Mutations in an antibody Fv against a Bacillota HEPN domain-containing protein

The binder covers a loop of this HEPN domain-containing protein, the end of the helix leading into it, and a neighbouring helix near the C-terminus. All structures and binding outcomes here are computed, and none comes from an assay.

Target: MYDTSANRSYYAIFHAARAVLALDGLDFKKHSGVISNFQMRYIKTGIFDKQLSNIIKSAFSLRTESDYEDFYVIAKADVETQVKEADIFYHAISEYIHEKNKKEIRTTTLGAYNS

Starting Fv: VH: DVQLQESGPSLVKPSQTLSLTCSVTGDTSRILVLSWIRKFPGNRLEYMGFVNIFGRTFYNPSLKSRISITRDTSKNQYYLDLNSVTTEDTATYYCANLVDGYWGQGTLVTVSA VL: DIVLTQSPATLSVTPGNSVSLSCRASQSVEKYLHWYQQKSHESPRLLIKYATTLESGIPSRFSGSGSGTDFTLSINSVETEDFGMYFCQQTDTDLKTFGGGTKLEIK

Modelled complex:
Amino acid sequence: MYDTSANRSYYAIFHAARAVLALDGLDFKKHSGVISNFQMRYIKTGIFDKQLSNIIKSAFSLRTESDYEDFYVIAKADVETQVKEADIFYHAISEYIHEKNKKEIRTTTLGAYNS
Amino acid sequence: DVQLQESGPSLVKPSQTLSLTCSVTGDTSRILVLSWIRKFPGNRLEYMGFVNIFGRTFYNPSLKSRISITRDTSKNQYYLDLNSVTTEDTATYYCANLVDGYWGQGTLVTVSA
Amino acid sequence: DIVLTQSPATLSVTPGNSVSLSCRASQSVEKYLHWYQQKSHESPRLLIKYATTLESGIPSRFSGSGSGTDFTLSINSVETEDFGMYFCQQTDTDLKTFGGGTKLEIK
């Protein structure tokens, strides 16, 4: 039950990160490639606060530990924390996408024509 | 591509505020984080801080009480204010997009009575 | 603050010879170490990003290696336009820091 919720939260975080990379024309096949490039391009550069790096790394670590350990038990509090962190992550990504869309619309309106 | 250009006074008196502008032209959508860096006589580089696309800032703790970095998105301009300057603030000041490696030409600011 | 220590402070070389410049970090910066060249009266020029990745337009005689705390910039067969200052920079933390520089000069 809690393993399923942790996987859903991880995939929500992961696909939000992948969406940001896709806006810049980047696609990586491995989950580790998505996480590494998100950190490199958007966290270490100052675009997003390092809280987001902690969120995605923690979610990946929690998923990895639950997948490999026979007796690993995901506490209810850890799952609830990850769900709250996924919400923080999603809102930061949504704000970024919104700001990017505003800049592109403004640029087009000011006189750029597709040829 | 993107062009960055610093402007402002070349001479500032001690105790005054040093105010510089970074003007961005070209593909301004590339600038998601704008940094200020200065180079002292003797070639020492010091990172001063940044402002990002959300208007969030980071300041070097050694400058935190004196520094302000702001922006005007409608003008594609970024501003550096450094309060209460001393002769030790004499340096060449750069604005930069470190992600893509774009640096302005730099502007020498001398702090002298 | 992460201190970056560059050595040597000055490196004299005859064109055509190869050199290596060192940058050591006071703590791990993983791969978030970058190399710049700065000639007199010019802005810094990014050469190597993320320890090993050659920036577009930079000659292949430049290469970077290392991770964690120990980093090297190598210039194979130095050319006359390569003389100048070289700085390392870390971006592992929000407070970016620079090394003190290595001056590459003609022997």
């Amino acid at each position: 039950m809690y393993d399923t919720s942790a996987n859903r939260s991880y995939y929500a975080i992961f696909h939000a990160a992948r969406a940001v990379l896709a806006l810049d024309g980047l696609d990586f096949k491995k989950h580790s490639g998505v996480i590494s490039n998100f950190q490199m391009r958007y966290i270490k550069t100052g675009i997003f606060d390092k809280q987001l790096s902690n969120i995605i790394k923690s979610a990946f670590s929690l998923r990895t530990e639950s997948d490999y350990e026979d007796f690993y038990v995901i506490a209810k509090a850890d799952v609830e924390t990850q769900v709250k962190e996924a919400d923080i992550f999603y809102h930061a990504i949504s704000e970024y996408i919104h700001e990017k869309n505003k800049k592109e619309i403004r640029t087009t309106t000011l006189g750029a024509y597709n040829s | 591509d993107v062009q960055l250009q610093e402007s402002g006074p070349s001479l500032v008196k001690p105790s005054q505020t040093l105010s510089l502008t970074c003007s961005v032209t070209g593909d301004t959508s590339r600038i998601l984080v704008l940094s200020w860096i200065r180079k002292f006589p003797g070639n020492r580089l010091e990172y001063m801080g940044f402002v990002n696309i959300f208007g969030r800032t980071f300041y070097n703790p050694s400058l935190k009480s004196r520094i302000s970095i702001t922006r005007d998105t409608s003008k594609n301009q970024y501003y550096l204010d450094l309060n209460s300057v001393t002769t030790e603030d004499t340096a060449t000041y750069y604005c930069a997009n470190l992600v893509d490696g774009y640096w302005g030409q730099g502007t020498l600011v001398t702090v002298s009575a | 603050d992460i201190v970056l220590t560059q050595s040597p402070a000055t490196l004299s070389v005859t064109p055509g010879n190869s050199v290596s410049l060192s940058c050591r970090a006071s703590q791990s910066v993983e791969k978030y170490l970058h190399w710049y060249q700065q000639k007199s009266h010019e802005s810094p020029r990014l050469l190597i990003k993320y320890a090993t990745t050659l920036e577009s337009g930079i000659p292949s005689r430049f290469s970077g290696s290392g991770s964690g705390t120990d980093f090297t910039l190598s210039i194979n067969s130095v050319e006359t336009e390569d003389f100048g200052m070289y700085f390392c920079q870390q971006t592992d933390t929000d407070l970016k820091t620079f090394g003190g520089g290595t001056k590459l000069e003609i022997k």

Binder residues are marked HC (heavy chain) or LC (light chain) and numbered sequentially along each chain, not by an antibody scheme. Unmarked residues are the target's, whose loop spans Lys44 to Asp49. Each round is compared with the template, the best design so far.

Round 1. HC Val33→Thr is combined with LC Thr91→Asp and LC Thr93→Ser. HC Val33 packs against Gly46 and Ile47, LC Thr91 grazes Lys44, and LC Thr93 has no stable contact. If these mutations are applied, binding is predicted to go down sharply. The pose shifts, HC Thr33 rests on Thr45, and HC Asn52 loses its hydrogen bond to Ile47. A polar group may suit HC position 33 poorly, though no mutation is isolated.

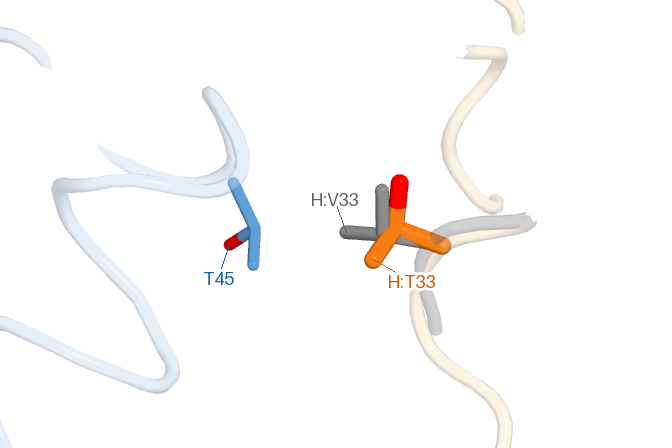
HC Val33→Thr overlaid near Thr45, with the old side chain gray, the new one orange and target residues blue. Each close-up shows one of several predicted models, with close polar atoms joined by dashes; the description keeps to bonds found in a majority of the models.

Round 2. HC Phe50→Trp and HC Phe54→Tyr alter two CDR-H2 rings, the first lying on Gly46 and the second on Phe48, Glu95, Tyr96 and Glu99. The pair seems to diminish predicted affinity. HC Trp50 still covers Gly46, but HC Tyr54 keeps only Tyr96 and Glu99, and HC Asn52 no longer bonds to Ile47. The larger side chains may fit less snugly, which a new salt bridge from HC Asp100 to Arg41 does not offset.

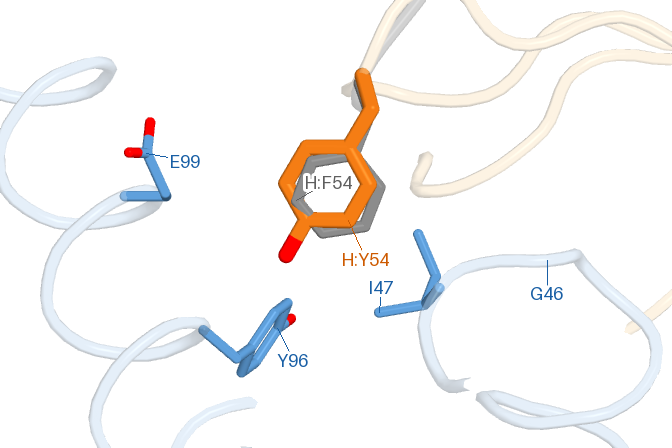
HC Phe54→Tyr overlaid among Gly46, Ile47, Tyr96 and Glu99.

Round 3. HC Phe50→His replaces the ring on Gly46, and LC Lys31→Ile replaces a lysine that brushes Met40. Edited this way, the binder is expected to bind more strongly, and it becomes the template. Both new residues touch the target only lightly, while HC Ile53 gains packing on Tyr96. The contacts do not reveal which mutation helps.

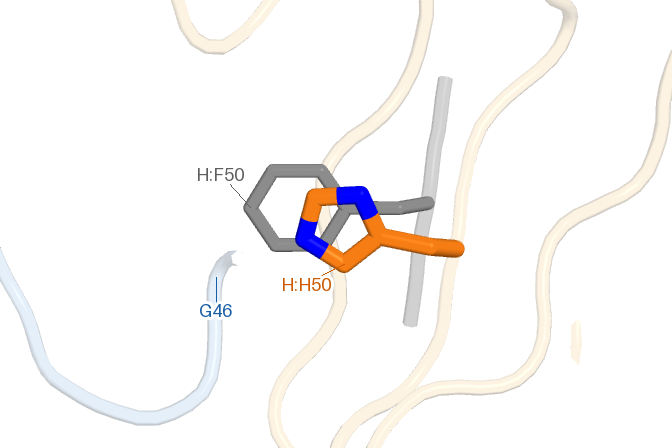
HC Phe50→His beside Gly46.

Round 4. HC Ile31→Trp accompanies HC Phe54→Glu. HC Ile31 makes a backbone hydrogen bond to Lys103, and HC Phe54 lies between loop and helix. As a result of the pair, predicted affinity decreases greatly. HC Trp31 keeps its bond, but HC Glu54 trades all the ring's packing for a hydrogen bond to the Tyr96 backbone, and HC Asn52 releases Gly46. A carboxylate near Glu95 and Glu99 is plausibly unfavorable, although the tryptophan may contribute.

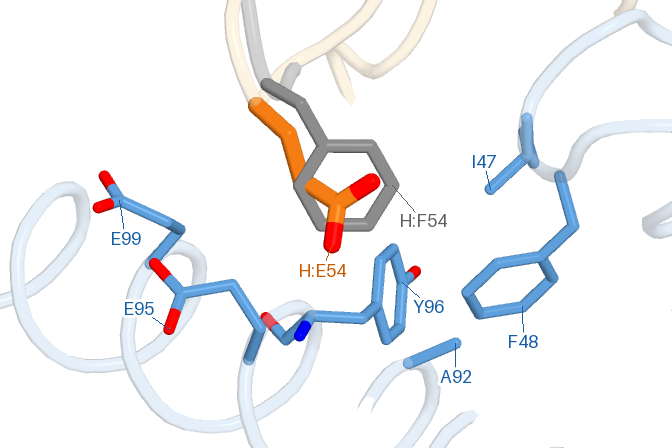
HC Phe54→Glu among Ile47, Phe48, Glu95, Tyr96 and Glu99.

Round 5. HC Phe54→Tyr, at the ring spanning Phe48 and the helix, is paired with LC Tyr32→Glu, at a ring packed against Met40 and Lys44. Modelled binding strength seems far lower than for the template. No reliable pose emerges, so new contacts are unknown. Glutamate presumably cannot replace the aromatic surface against Met40, but either mutation could be responsible.

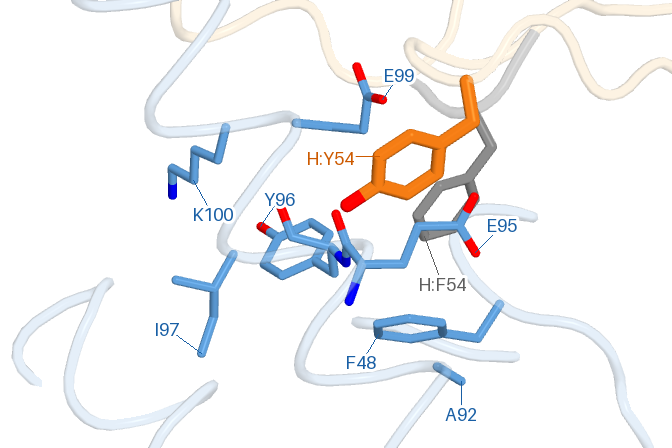
HC Phe54→Tyr overlaid near Phe48, Glu95, Tyr96 and Glu99.

Round 6. HC Ile31→Gly removes the side chain of the residue whose backbone bonds to Lys103. With this mutation applied, computed binding goes down steeply. HC Gly31 makes no stable contact, the pose moves, and both HC Leu32 packing on Ile47 and the HC Asn52 bond to Gly46 disappear. The isoleucine may help shape CDR-H1, which glycine would make more flexible.

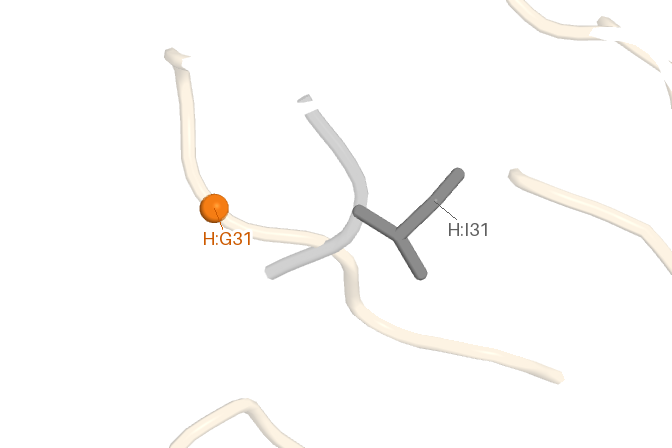
Overlay of HC Ile31→Gly, with no target residue near enough to draw.

Round 7. HC Asn52→Ile, HC Arg56→Phe and LC Tyr50→Phe are made together. HC Asn52 hydrogen-bonds to the backbone of Gly46 and Ile47, HC Arg56 forms a salt bridge with Asp49, and LC Tyr50 lies on Met40. The combination seems to diminish predicted affinity severely. The model cannot place the variant with confidence. Neither new HC side chain can form the former polar bonds, a likely but unseparated cause.

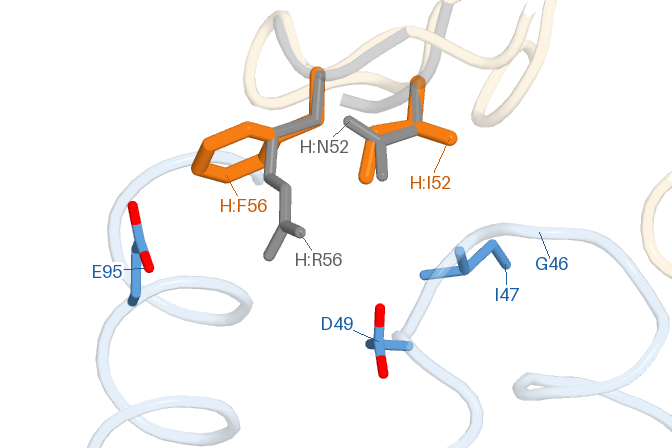
HC Asn52→Ile and HC Arg56→Phe overlaid near Gly46, Ile47, Asp49 and Glu95.

Round 8. HC Arg56→Gln alone changes the salt-bridge partner of Asp49. With this mutation, the binder is predicted to bind less strongly. The neutral glutamine only skims Asp49, suggesting that positive charge is useful here.

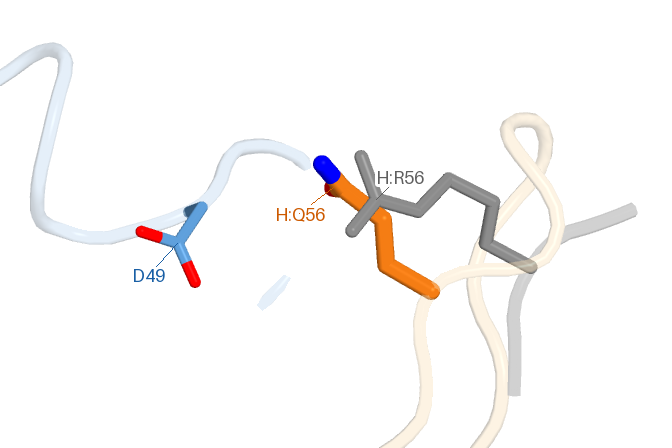
HC Arg56→Gln beside Asp49.

Round 9. HC Ile31→Asp places an acid at the position that bonds to Lys103 through its backbone. As a result, predicted affinity decreases greatly. HC Asp31 packs against Lys103 and forms a salt bridge with it, and HC Arg56 gains another with Glu95. These gains do not explain the drop. As with glycine, losing the isoleucine may disturb CDR-H1.

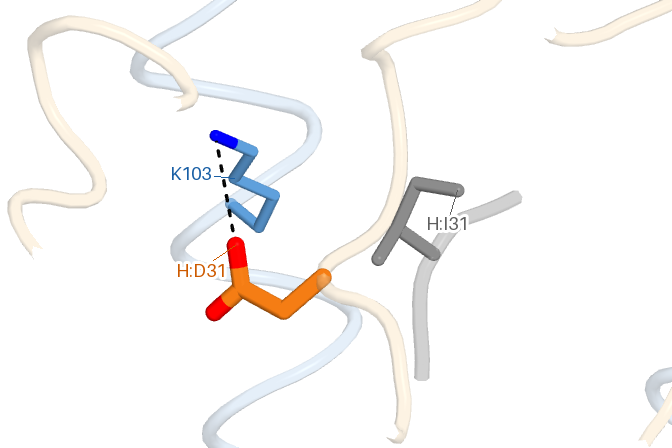
HC Ile31→Asp beside Lys103.

Round 10. HC Ile31→Met, HC Leu32→Ile and HC Asn52→Asp change residues that respectively bond to Lys103, pack on Ile47 and bond to the Gly46 and Ile47 backbone. Computed binding strength seems far below the template's. The pose is too uncertain to assign contacts. Aspartate lacks asparagine's hydrogen-bond donor, which may matter, but the CDR-H1 mutations could be equally responsible.

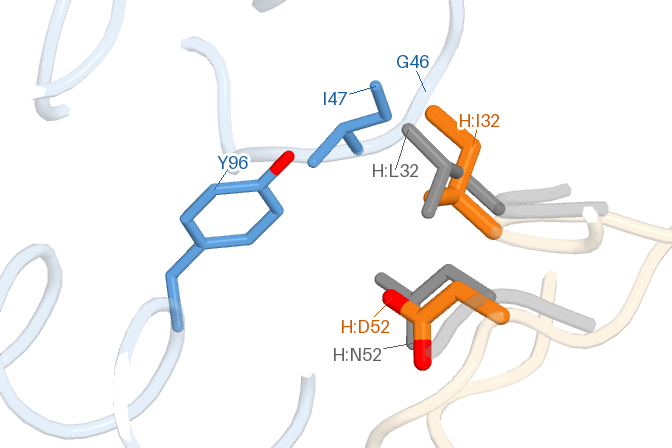
HC Leu32→Ile and HC Asn52→Asp overlaid near Gly46, Ile47 and Tyr96.

Round 11. HC Ile53→Arg replaces a side chain packed against Tyr96, Glu99 and Lys100. If it is applied, binding is expected to go down sharply. No dependable pose results. Although Glu99 offers an opposite charge, a long cation probably sits badly near Lys100 and Lys103 and sacrifices compact nonpolar packing.

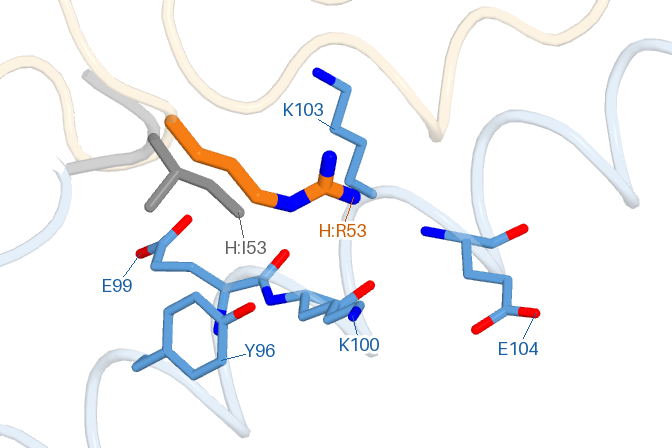
HC Ile53→Arg overlaid near Tyr96, Glu99, Lys100 and Lys103.

Round 12. HC Ile53→Ser and HC Phe54→Tyr alter two residues packed on the helix around Tyr96, while LC Asp92→Ile replaces one that holds Lys44 by a salt bridge and a backbone hydrogen bond. The set seems to diminish modelled affinity greatly. The variant's placement is unresolved. Serine offers less packing surface and isoleucine cannot pair with a charge, so both ends of the interface may suffer.

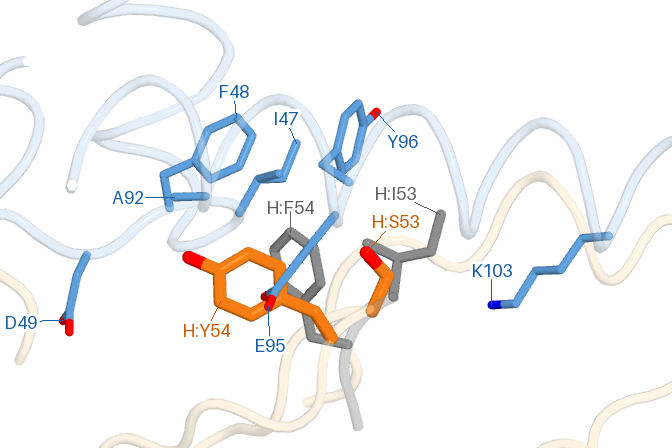
HC Phe54→Tyr and HC Ile53→Ser near Ile47, Phe48, Glu95, Tyr96 and Lys103.

Round 13. HC Leu32→Asp replaces a nonpolar residue that packs on Ile47. So edited, the binder is predicted to bind more strongly, and it becomes the template. HC Asp32 retains Ile47, packs against and hydrogen-bonds to Tyr96, and forms a salt bridge with Lys100. HC Ser29 also gains a backbone hydrogen bond to Lys100. The carboxylate probably succeeds because it finds two polar partners without giving up the existing packing.

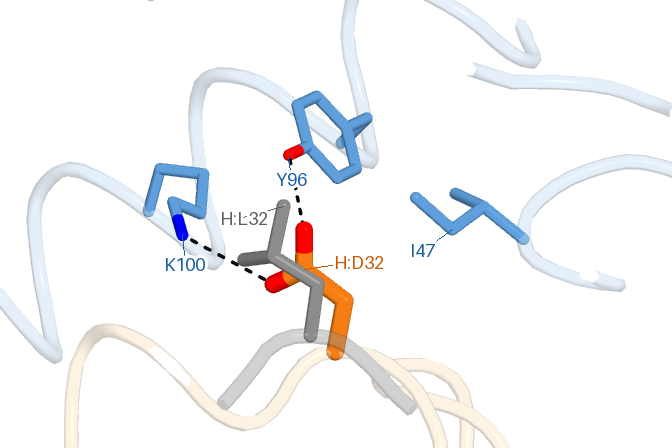
HC Leu32→Asp among Ile47, Tyr96 and Lys100.

Round 14. HC Val33→Asn changes the residue resting on Gly46 and Ile47. As a result, computed affinity decreases. HC Asn33 hydrogen-bonds to the Thr45 backbone but loses the valine's packing. Like the threonine variant, this suggests that nonpolar contact is worth more here than a polar group.

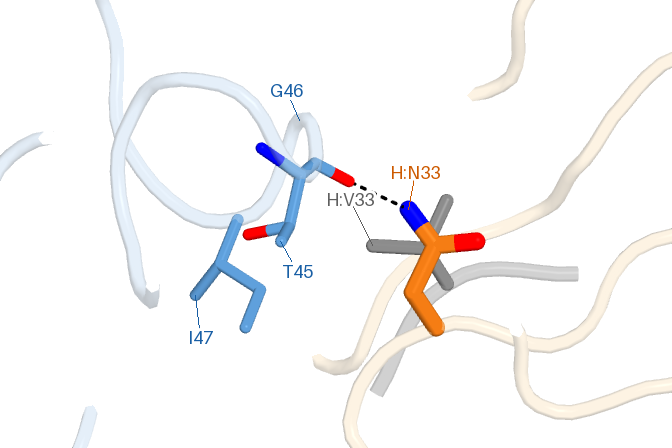
HC Val33→Asn near Thr45, Gly46 and Ile47.

Round 15. HC His50→Phe is combined with HC Val99→Ala and LC Asp94→Asn. HC His50 grazes Gly46, HC Val99 packs on Thr45, and LC Asp94 brushes Lys50. Predicted binding strength seems higher than for the template, and all three mutations are carried forward. HC Phe50 again packs on Gly46, HC Phe54 adds Ile47, and HC Ala99 and LC Asn94 lightly touch Thr45 and Gly46, respectively. Closer packing around the loop may explain the gain, but no single mutation can be credited.

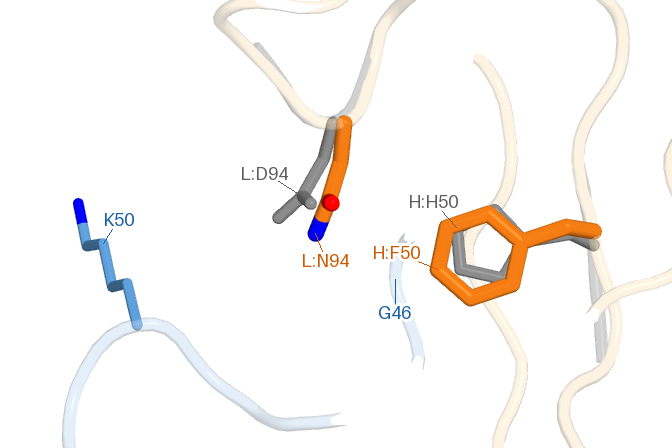
HC His50→Phe and LC Asp94→Asn near Gly46 and Lys50.

This variant is the best overall, with a confidently modelled interface and predicted binding far stronger than at the start. It carries HC Leu32→Asp, HC Val99→Ala, LC Lys31→Ile and LC Asp94→Asn, while HC position 50 has returned to phenylalanine.

Final Fv: VH: DVQLQESGPSLVKPSQTLSLTCSVTGDTSRIDVLSWIRKFPGNRLEYMGFVNIFGRTFYNPSLKSRISITRDTSKNQYYLDLNSVTTEDTATYYCANLADGYWGQGTLVTVSA VL: DIVLTQSPATLSVTPGNSVSLSCRASQSVEIYLHWYQQKSHESPRLLIKYATTLESGIPSRFSGSGSGTDFTLSINSVETEDFGMYFCQQTDTNLKTFGGGTKLEIK

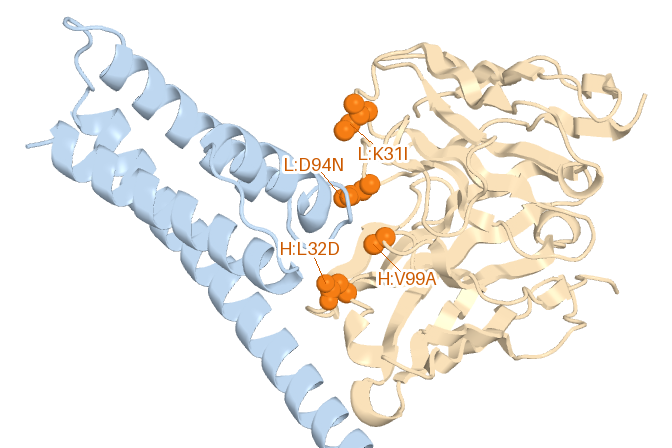
The final complex, with the target pale blue, the binder pale orange and side chains that differ from the start as orange spheres.

The predictions favor a binder that holds both the loop and the neighbouring helix. At the loop, they favor nonpolar packing on Gly46 and Ile47 from HC Val33 and a positive charge at HC position 56, toward Asp49. At the helix, they favor compact, nonpolar HC Ile53, an acid at HC position 32 reaching Tyr96 and Lys100, and isoleucine at HC position 31, beside Lys103.

The best model also uses HC Phe50 on Gly46, HC Asn52 on the loop backbone, HC Phe54 between loop and helix, LC Tyr32 and LC Tyr50 on Met40, and LC Asp92 and LC Lys96 at Lys44. These are mutated only in combination or not at all, so their individual importance is less certain.

The predictions argue against glycine or aspartate at HC position 31, polar residues at HC position 33 and arginine at HC position 53. Every variant replacing HC Asn52 or HC Phe54 also fares worse. A new salt bridge or hydrogen bond is not enough by itself, and appears most useful where the existing packing and backbone bonds survive.